Nanobody mutations against regulatory protein Spx

The target is regulatory protein Spx from Pseudomonadota.

Target sequence: MITVFGIRNCDTMKKAFAWLEANGVPYEFCDYRQPGVVAALLPEWNRHAGWQALLNTRGLTWRRLAADERAGIDEERALSLMVAHPTLIRRPVVACGGQLLVGFSPECFASLLDAGSVGQRMPDGEAVQGGHGS

Starting nanobody, numbered sequentially along the chain: QVQLQESGGGLVQPGGSLRLSCAASGFTFSDYTMSWVRQAPGEGREWVSTISRDGSRTYYADSVEGRFTIARDNVKNTLYLLMDSLKSDDTAVYYCARVNLSRASSIFDYWGQGTQVTVSS

Predicted structure:
């Protein structure tokens, strides 16, 4: 079972859900706009993926920031901004077996099939060995 | 077995201060992000504050920012909440909670028993 964090009404999230469903990967969803979710999880997300991978600089929320807030951004400021504005976090964030995936692409998500996640099916029913390193 | 044990609650007048403690055992405390969560009578649970595993990052709910300070001592395996300028709205049971990265339905996997804070004139 994997956990998908994000915001449901978003084209990127719809693509991620469609991919997971088409590949038979079971998942649970958590909307990270819920109070306290980002603040509780972001320290660990940053440790695994890094703030630069988490920060969405292509969206409307980023463009609406003052220029001095964007200029020279560092880890501390990026984390603060993401807690204050969860829409600045790239979505989805996927936690699976000590691995963290940020953003959607079929190439990136394909690793979920290798990490012992079930594709469309698991008719054999036995995992012999999981992935190494996560 | 994972244990979280809160203490330091009590009755205090508005404007007063309290220091809550949470003793952790049964796990490697320094490996976990920790939070304080509170529950007022008849209310749902409300997130109060979070501190990263090494203490370098702290976050607060808007309702307590500037008045509460979260801290941790990874040598003593203890989480703290320093509460200043207490208001009647702060009356609640305060819980120490351990964050779990991999859970969607509950980001907190273990809770303490809670300690009562009552703010009344």
């Amino acid at each position: 079972m994997i956990t998908v964090f994000g915001i449901r009404n978003c084209d990127t999230m719809k693509k991620a859900f469609a991919w997971l469903e088409a590949n038979g990967v079971p998942y649970e969803f958590c909307d990270y706009r819920q109070p306290g979710v980002v603040a509780a999880l972001l320290p660990e997300w940053n440790r695994h993926a890094g703030w630069q991978a988490l920060l969405n600089t292509r969206g409307l929320t980023w463009r609406r920031l003052a220029a001095d807030e964007r200029a020279g951004i560092d880890e501390e400021r990026a984390l603060s901004l993401m807690v204050a504005h969860p829409t600045l976090i790239r979505r989805p964030v996927v936690a699976c077996g000590g691995q963290l995936l940020v953003g959607f692409s079929p190439e990136c998500f394909a690793s979920l099939l290798d990490a012992g996640s079930v594709g469309q099916r698991m008719p054999d029913g036995e995992a012999v060995q999981g992935g190494h390193g996560s | 077995q994972v244990q979280l044990q809160e203490s330091g609650g009590g009755l205090v007048q508005p404007g007063g201060s309290l220091r809550l403690s949470c003793a952790a055992s049964g796990f490697t405390f320094s490996d976990y992000t920790m939070s304080w969560v509170r529950q007022a009578p008849g209310e749902g649970r409300e997130w109060v504050s979070t501190i990263s595993r090494d203490g370098s990052r702290t976050y607060y709910a808007d309702s307590v920012e500037g008045r509460f300070t979260i801290a941790r001592d990874n040598v003593k395996n203890t989480l703290y909440l320093l509460m200043d300028s207490l208001k009647s709205d702060d009356t609640a049971v305060y819980y120490c909670a351990r964050v779990n990265l991999s859970r969607a339905s509950s980001i907190f996997d273990y809770w303490g028993q809670g300690t009562q804070v009552t703010v009344s004139s």

All structures and binding effects here are computed predictions, not experimental measurements.

Round 1. What happens to binding of the target when the binder carries I107K?

Prediction: Binding probably deteriorates sharply, so the starting design remains the incumbent, the best so far. In CDR3, I107 rests against target L41. The variant cannot be placed reliably on the target, plausibly because lysine brings a charge to a hydrophobic contact.

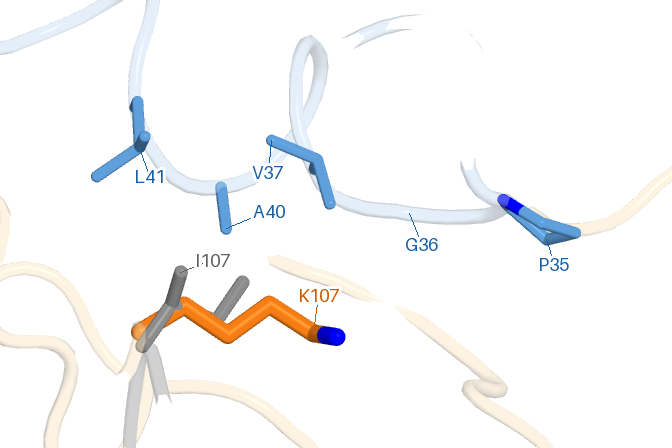
I107K overlaid on the earlier pose, with the old side chain gray, the new one orange and target residues, including V37, A40 and L41, blue. The close-ups each come from a single predicted structure, whose polar contacts are dashed; the description keeps to bonds found in a majority of the models.

Round 2. Does R57N/Y59D make the binder bind the target better?

Prediction: No, modelled binding is far worse. In CDR2, R57 forms a salt bridge with target E75 and touches L79, while binder Y59 covers target A39, P43 and V83. The new contacts are uncertain, but short polar replacements probably leave this largely nonpolar surface uncovered.

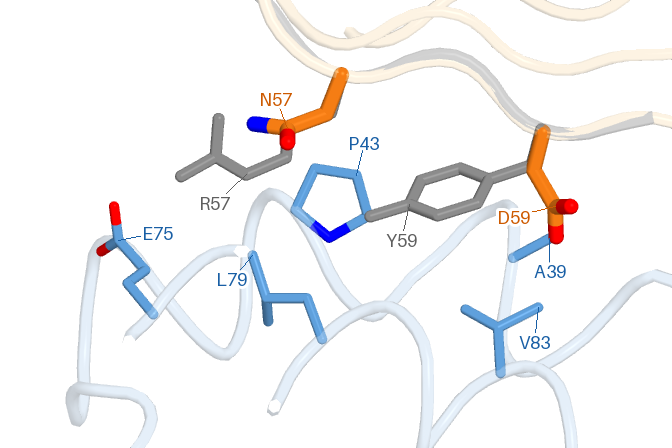
R57N/Y59D overlaid on the earlier pose, near target A39, P43, E75, L79 and V83.

Round 3. If R57W/V99M were made, would binding suffer?

Prediction: Yes, it is expected to suffer greatly. Tryptophan cannot keep the salt bridge to target E75, and methionine may crowd target A40, which V99 of CDR3 touches. No dependable pose emerges, and neither mutation can be blamed alone.

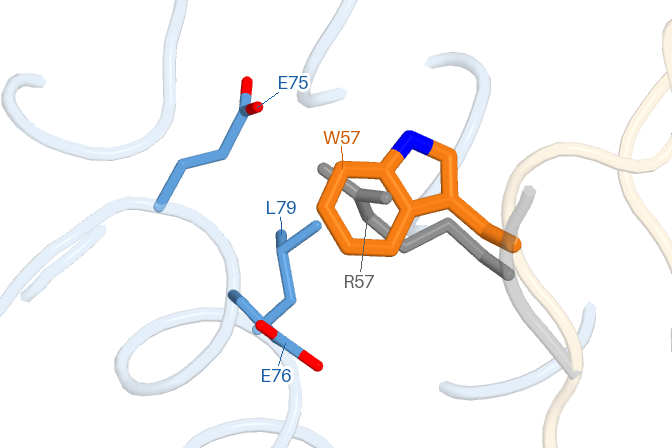
R57W beside target E75, E76 and L79.

Round 4. Does the T50M/Y59L variant enhance binding?

Prediction: No, it greatly reduces predicted binding. T50 in CDR2 lies against target A39 and A40. Methionine may be too long there, while leucine lacks the broad ring of binder Y59, though the variant's placement is too uncertain to tell.

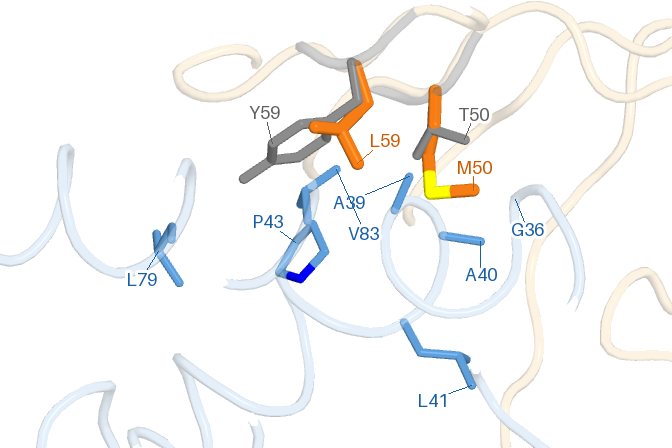
T50M/Y59L overlaid on the earlier pose, near target A39, A40, P43 and V83.

Round 5. What happens to binding when the binder carries R53E/R57V?

Prediction: Binding probably falls steeply. Binder R53, in CDR2, pairs with target E44, as R57 does with target E75. The new contacts are unresolved, but neither replacement can form those salt bridges.

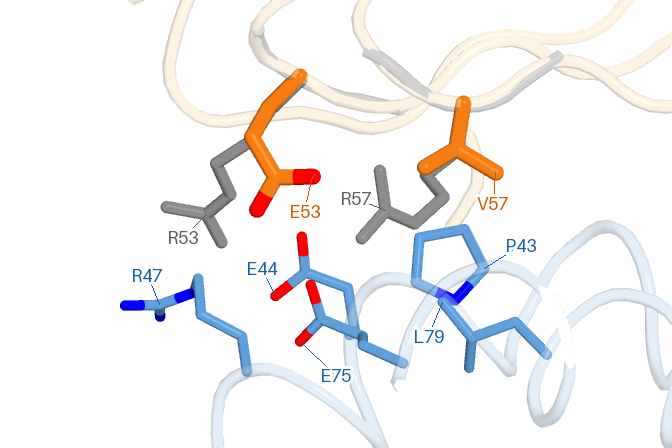
R53E/R57V overlaid on the earlier pose, near target E44, R47, E75 and L79.

Round 6. Does V99G make the binder bind better?

Prediction: No, it is predicted to bind worse, with no reliable pose. Glycine removes the side chain that meets target A40, possibly leaving a gap and loosening CDR3.

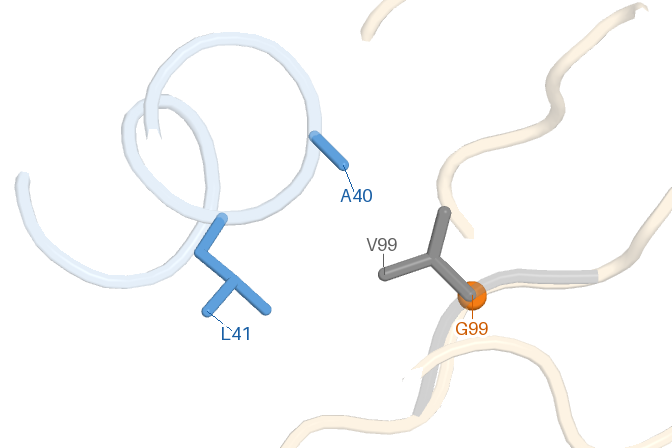
V99G overlaid on the earlier pose, near target A40 and L41.

Round 7. If T50L/R53D were made, would binding suffer?

Prediction: Yes, computed binding suffers badly. Leucine adds bulk by target A39 and A40, and aspartate puts a negative charge near target E44. Either could be responsible, and the variant's contacts are unclear.

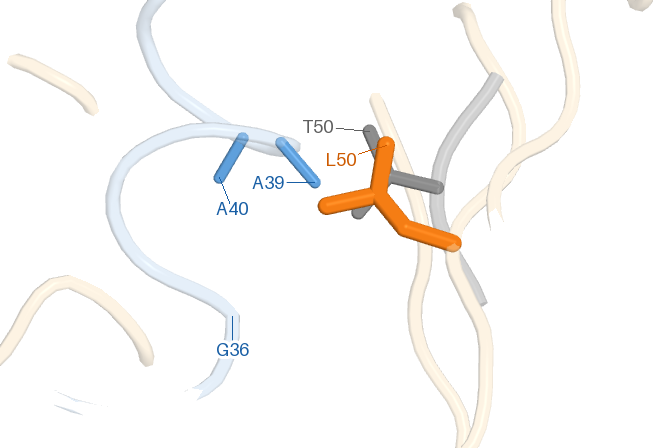
T50L beside target G36, A39 and A40.

Round 8. Does the R53D/V99Y variant enhance binding?

Prediction: No, expected binding is much weaker, and no trustworthy pose is found. Target E44 again loses its arginine partner, and tyrosine may be too large for the space beside target A40.

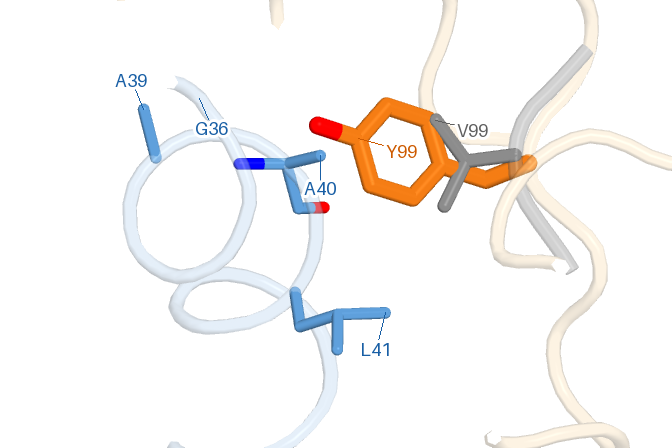
V99Y overlaid on the earlier pose, near target A39, A40 and L41.

Round 9. What happens to binding with R53Q alone?

Prediction: Binding probably deteriorates. Glutamine would ease any repulsion between binder R53 and the adjacent target R47, but gives up the salt bridge to target E44. Although its placement is uncertain, the result suggests that the bridge matters more.

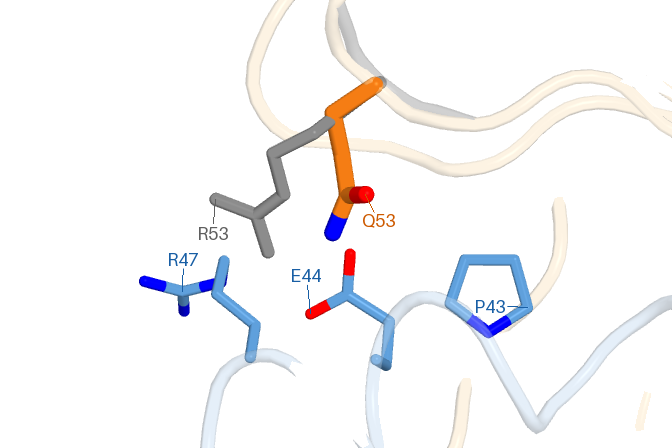
R53Q overlaid on the earlier pose, near target P43, E44 and R47.

Round 10. Does R53N make the binder bind better?

Prediction: No, modelled binding is far worse, again without a settled pose. Asparagine is neutral like glutamine but shorter, so it may also lose the reach needed to touch target E44 and R47.

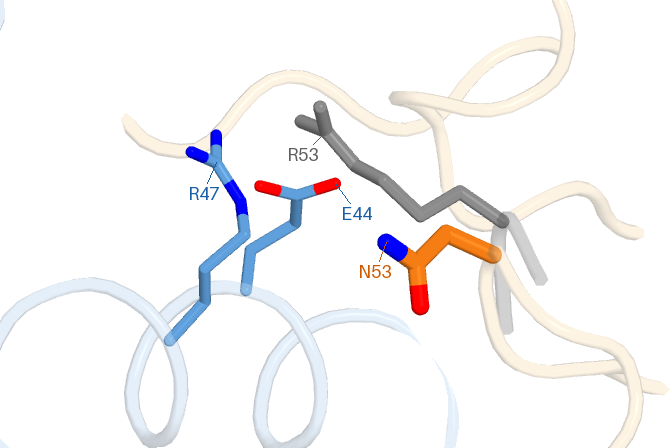
R53N beside target E44 and R47.

Round 11. If T50Y were made, would binding suffer?

Prediction: Yes, it probably suffers severely. The complex cannot be modelled with confidence, but a large ring seems unlikely to fit where threonine meets target A39 and A40.

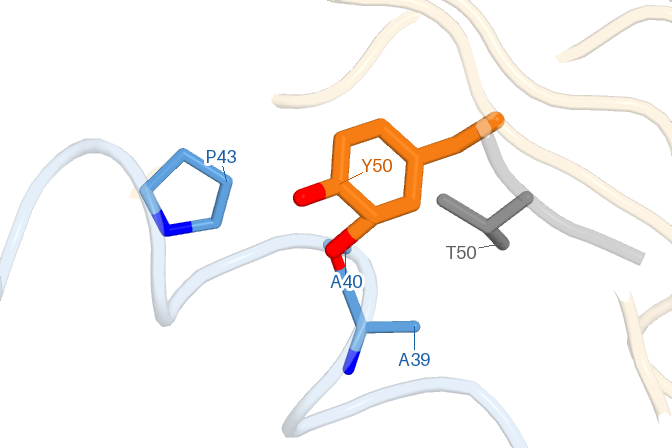
T50Y beside target A39, A40 and P43.

Round 12. Does the L101I variant enhance binding?

Prediction: Yes, it greatly enhances predicted binding and becomes the incumbent. In CDR3, L101 touches target E44. Isoleucine keeps that contact and also reaches target L41 as the binder shifts. Branching closer to the backbone may suit this hydrophobic spot better.

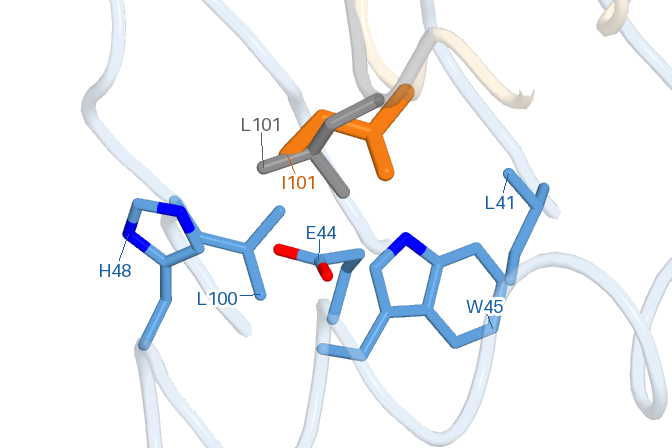
L101I, with the old binder overlaid on the new pose, near target L41, E44, W45 and H48.

Round 13. What happens to binding when the new incumbent carries I107V?

Prediction: Binding probably weakens, so I107 stays. Valine touches target V37 and L41, as isoleucine does in the incumbent, but the pose moves and binder A104 loses contact with target T3. The smaller side chain may fill the site less well.

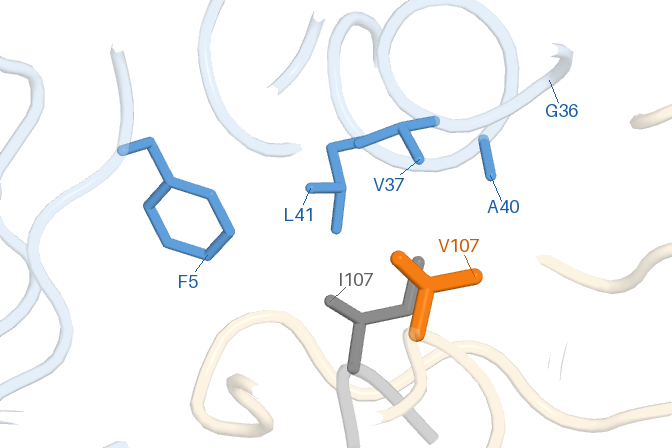
I107V beside target V37, A40 and L41.

Round 14. Does R57Y make the binder bind better?

Prediction: Yes, computed binding goes up, and R57Y joins L101I in the incumbent. The pose adjusts, and a hydrogen bond replaces the salt bridge to target E75, while contact with target E75, E76 and L79 persists. A ring tipped with a hydroxyl seems to suit this mixed acidic and nonpolar patch.

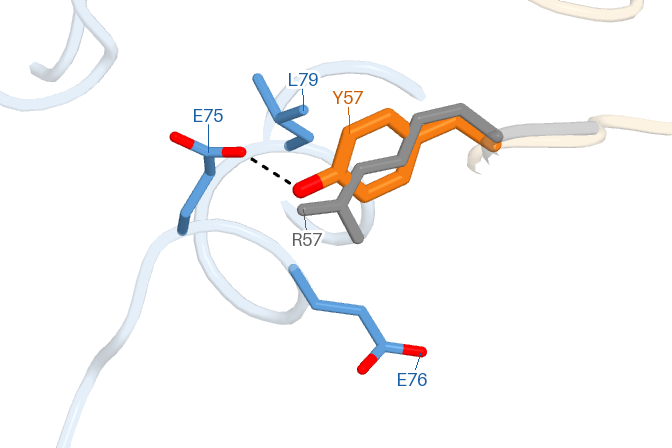
R57Y beside target E75, E76 and L79.

Round 15. If Y59F were made, would binding suffer?

Prediction: No, it is expected to hold about steady, and the incumbent keeps Y59. Phenylalanine covers the same target A39, P43 and V83, suggesting that the ring matters more than the hydroxyl. A shift in pose breaks the backbone hydrogen bond between binder A104 and target E28 at little apparent cost.

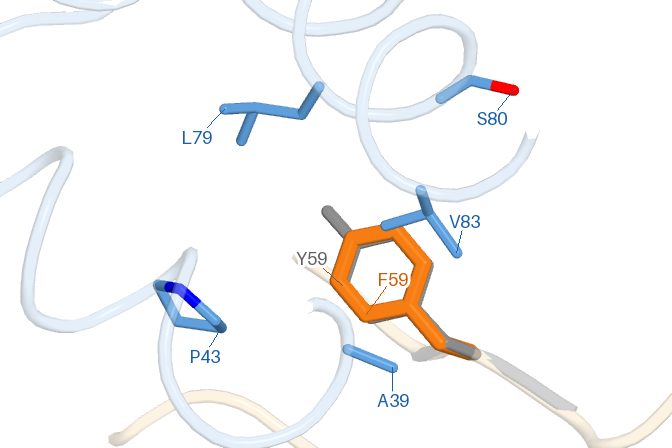
Y59F beside target A39, P43 and V83.

Round 16. Does the R53D/I101P variant enhance binding?

Prediction: No, it sharply reduces modelled binding and is dropped. Aspartate trades the salt bridge with target E44 for one with R47, and proline keeps target E44 but loses L41. As the pose moves, binder Y57 leaves target E76, and binder A104 loses its hydrogen bond to target E28. The new bridge apparently cannot offset these losses.

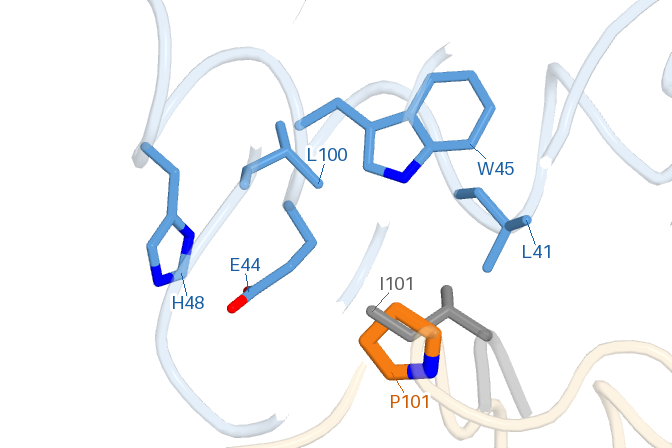
I101P beside target L41, E44, W45 and H48.

Round 17. What happens to binding when the binder carries R103S/A104G?

Prediction: Binding probably improves, and both CDR3 mutations are kept. Binder R103 only grazes target T3, F5 and E28, and serine makes no lasting contact. Binder A104 lies against target T3, E28, F29 and C30, with a backbone hydrogen bond to E28, whereas glycine merely brushes the surface.

The pose also shifts: binder I101 exchanges target L41 for H48 and G98, and binder S102 hydrogen-bonds to the backbone of target G98, losing its bond to T3. The mutated residues' own contacts do not explain the gain, which may come from this rearrangement, and neither mutation can be credited alone.

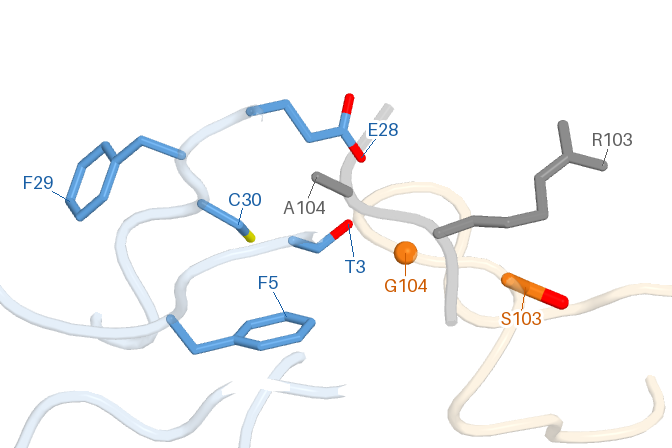
R103S/A104G beside target T3, F5, E28, F29 and C30.

The best design overall carries R57Y/L101I/R103S/A104G. It has a confidently modelled interface and is predicted to bind far better than the start.

Final sequence: QVQLQESGGGLVQPGGSLRLSCAASGFTFSDYTMSWVRQAPGEGREWVSTISRDGSYTYYADSVEGRFTIARDNVKNTLYLLMDSLKSDDTAVYYCARVNISSGSSIFDYWGQGTQVTVSS

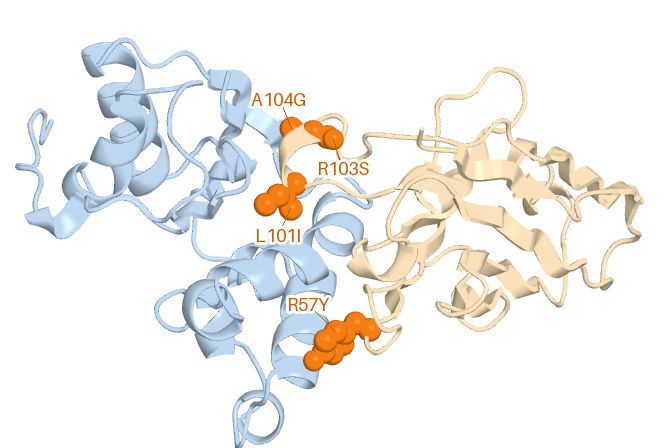
The final complex, with the target pale blue, the binder pale orange and side chains that differ from the start as orange spheres.

The predictions favor a binder that fits closely over the target's helical stretch from V37 to H48. Against target A39 and A40, they favor compact side chains, as in binder T50 and V99. They prefer isoleucine at binder 107, against target V37 and L41, and at binder 101, near target E44 and H48. Binder 59 works with either tyrosine or phenylalanine over target A39, P43 and V83.

Among the polar contacts, they favor arginine at binder 53 for target E44, and tyrosine at binder 57 for target E75 and neighbouring L79. Small residues at binder 103 and 104 are favored as a pair. Binder T33, W47, S52, S102, S105 and F108 also contact the target, but alternatives there are untested.

The predictions argue against bulk at binder 50, loss of the positive charge at 53, glycine at 99, and lysine or the shorter valine at 107. Larger residues at 99, non-aromatic residues at 59 and proline at 101 also look unfavorable, though each appears only alongside another mutation.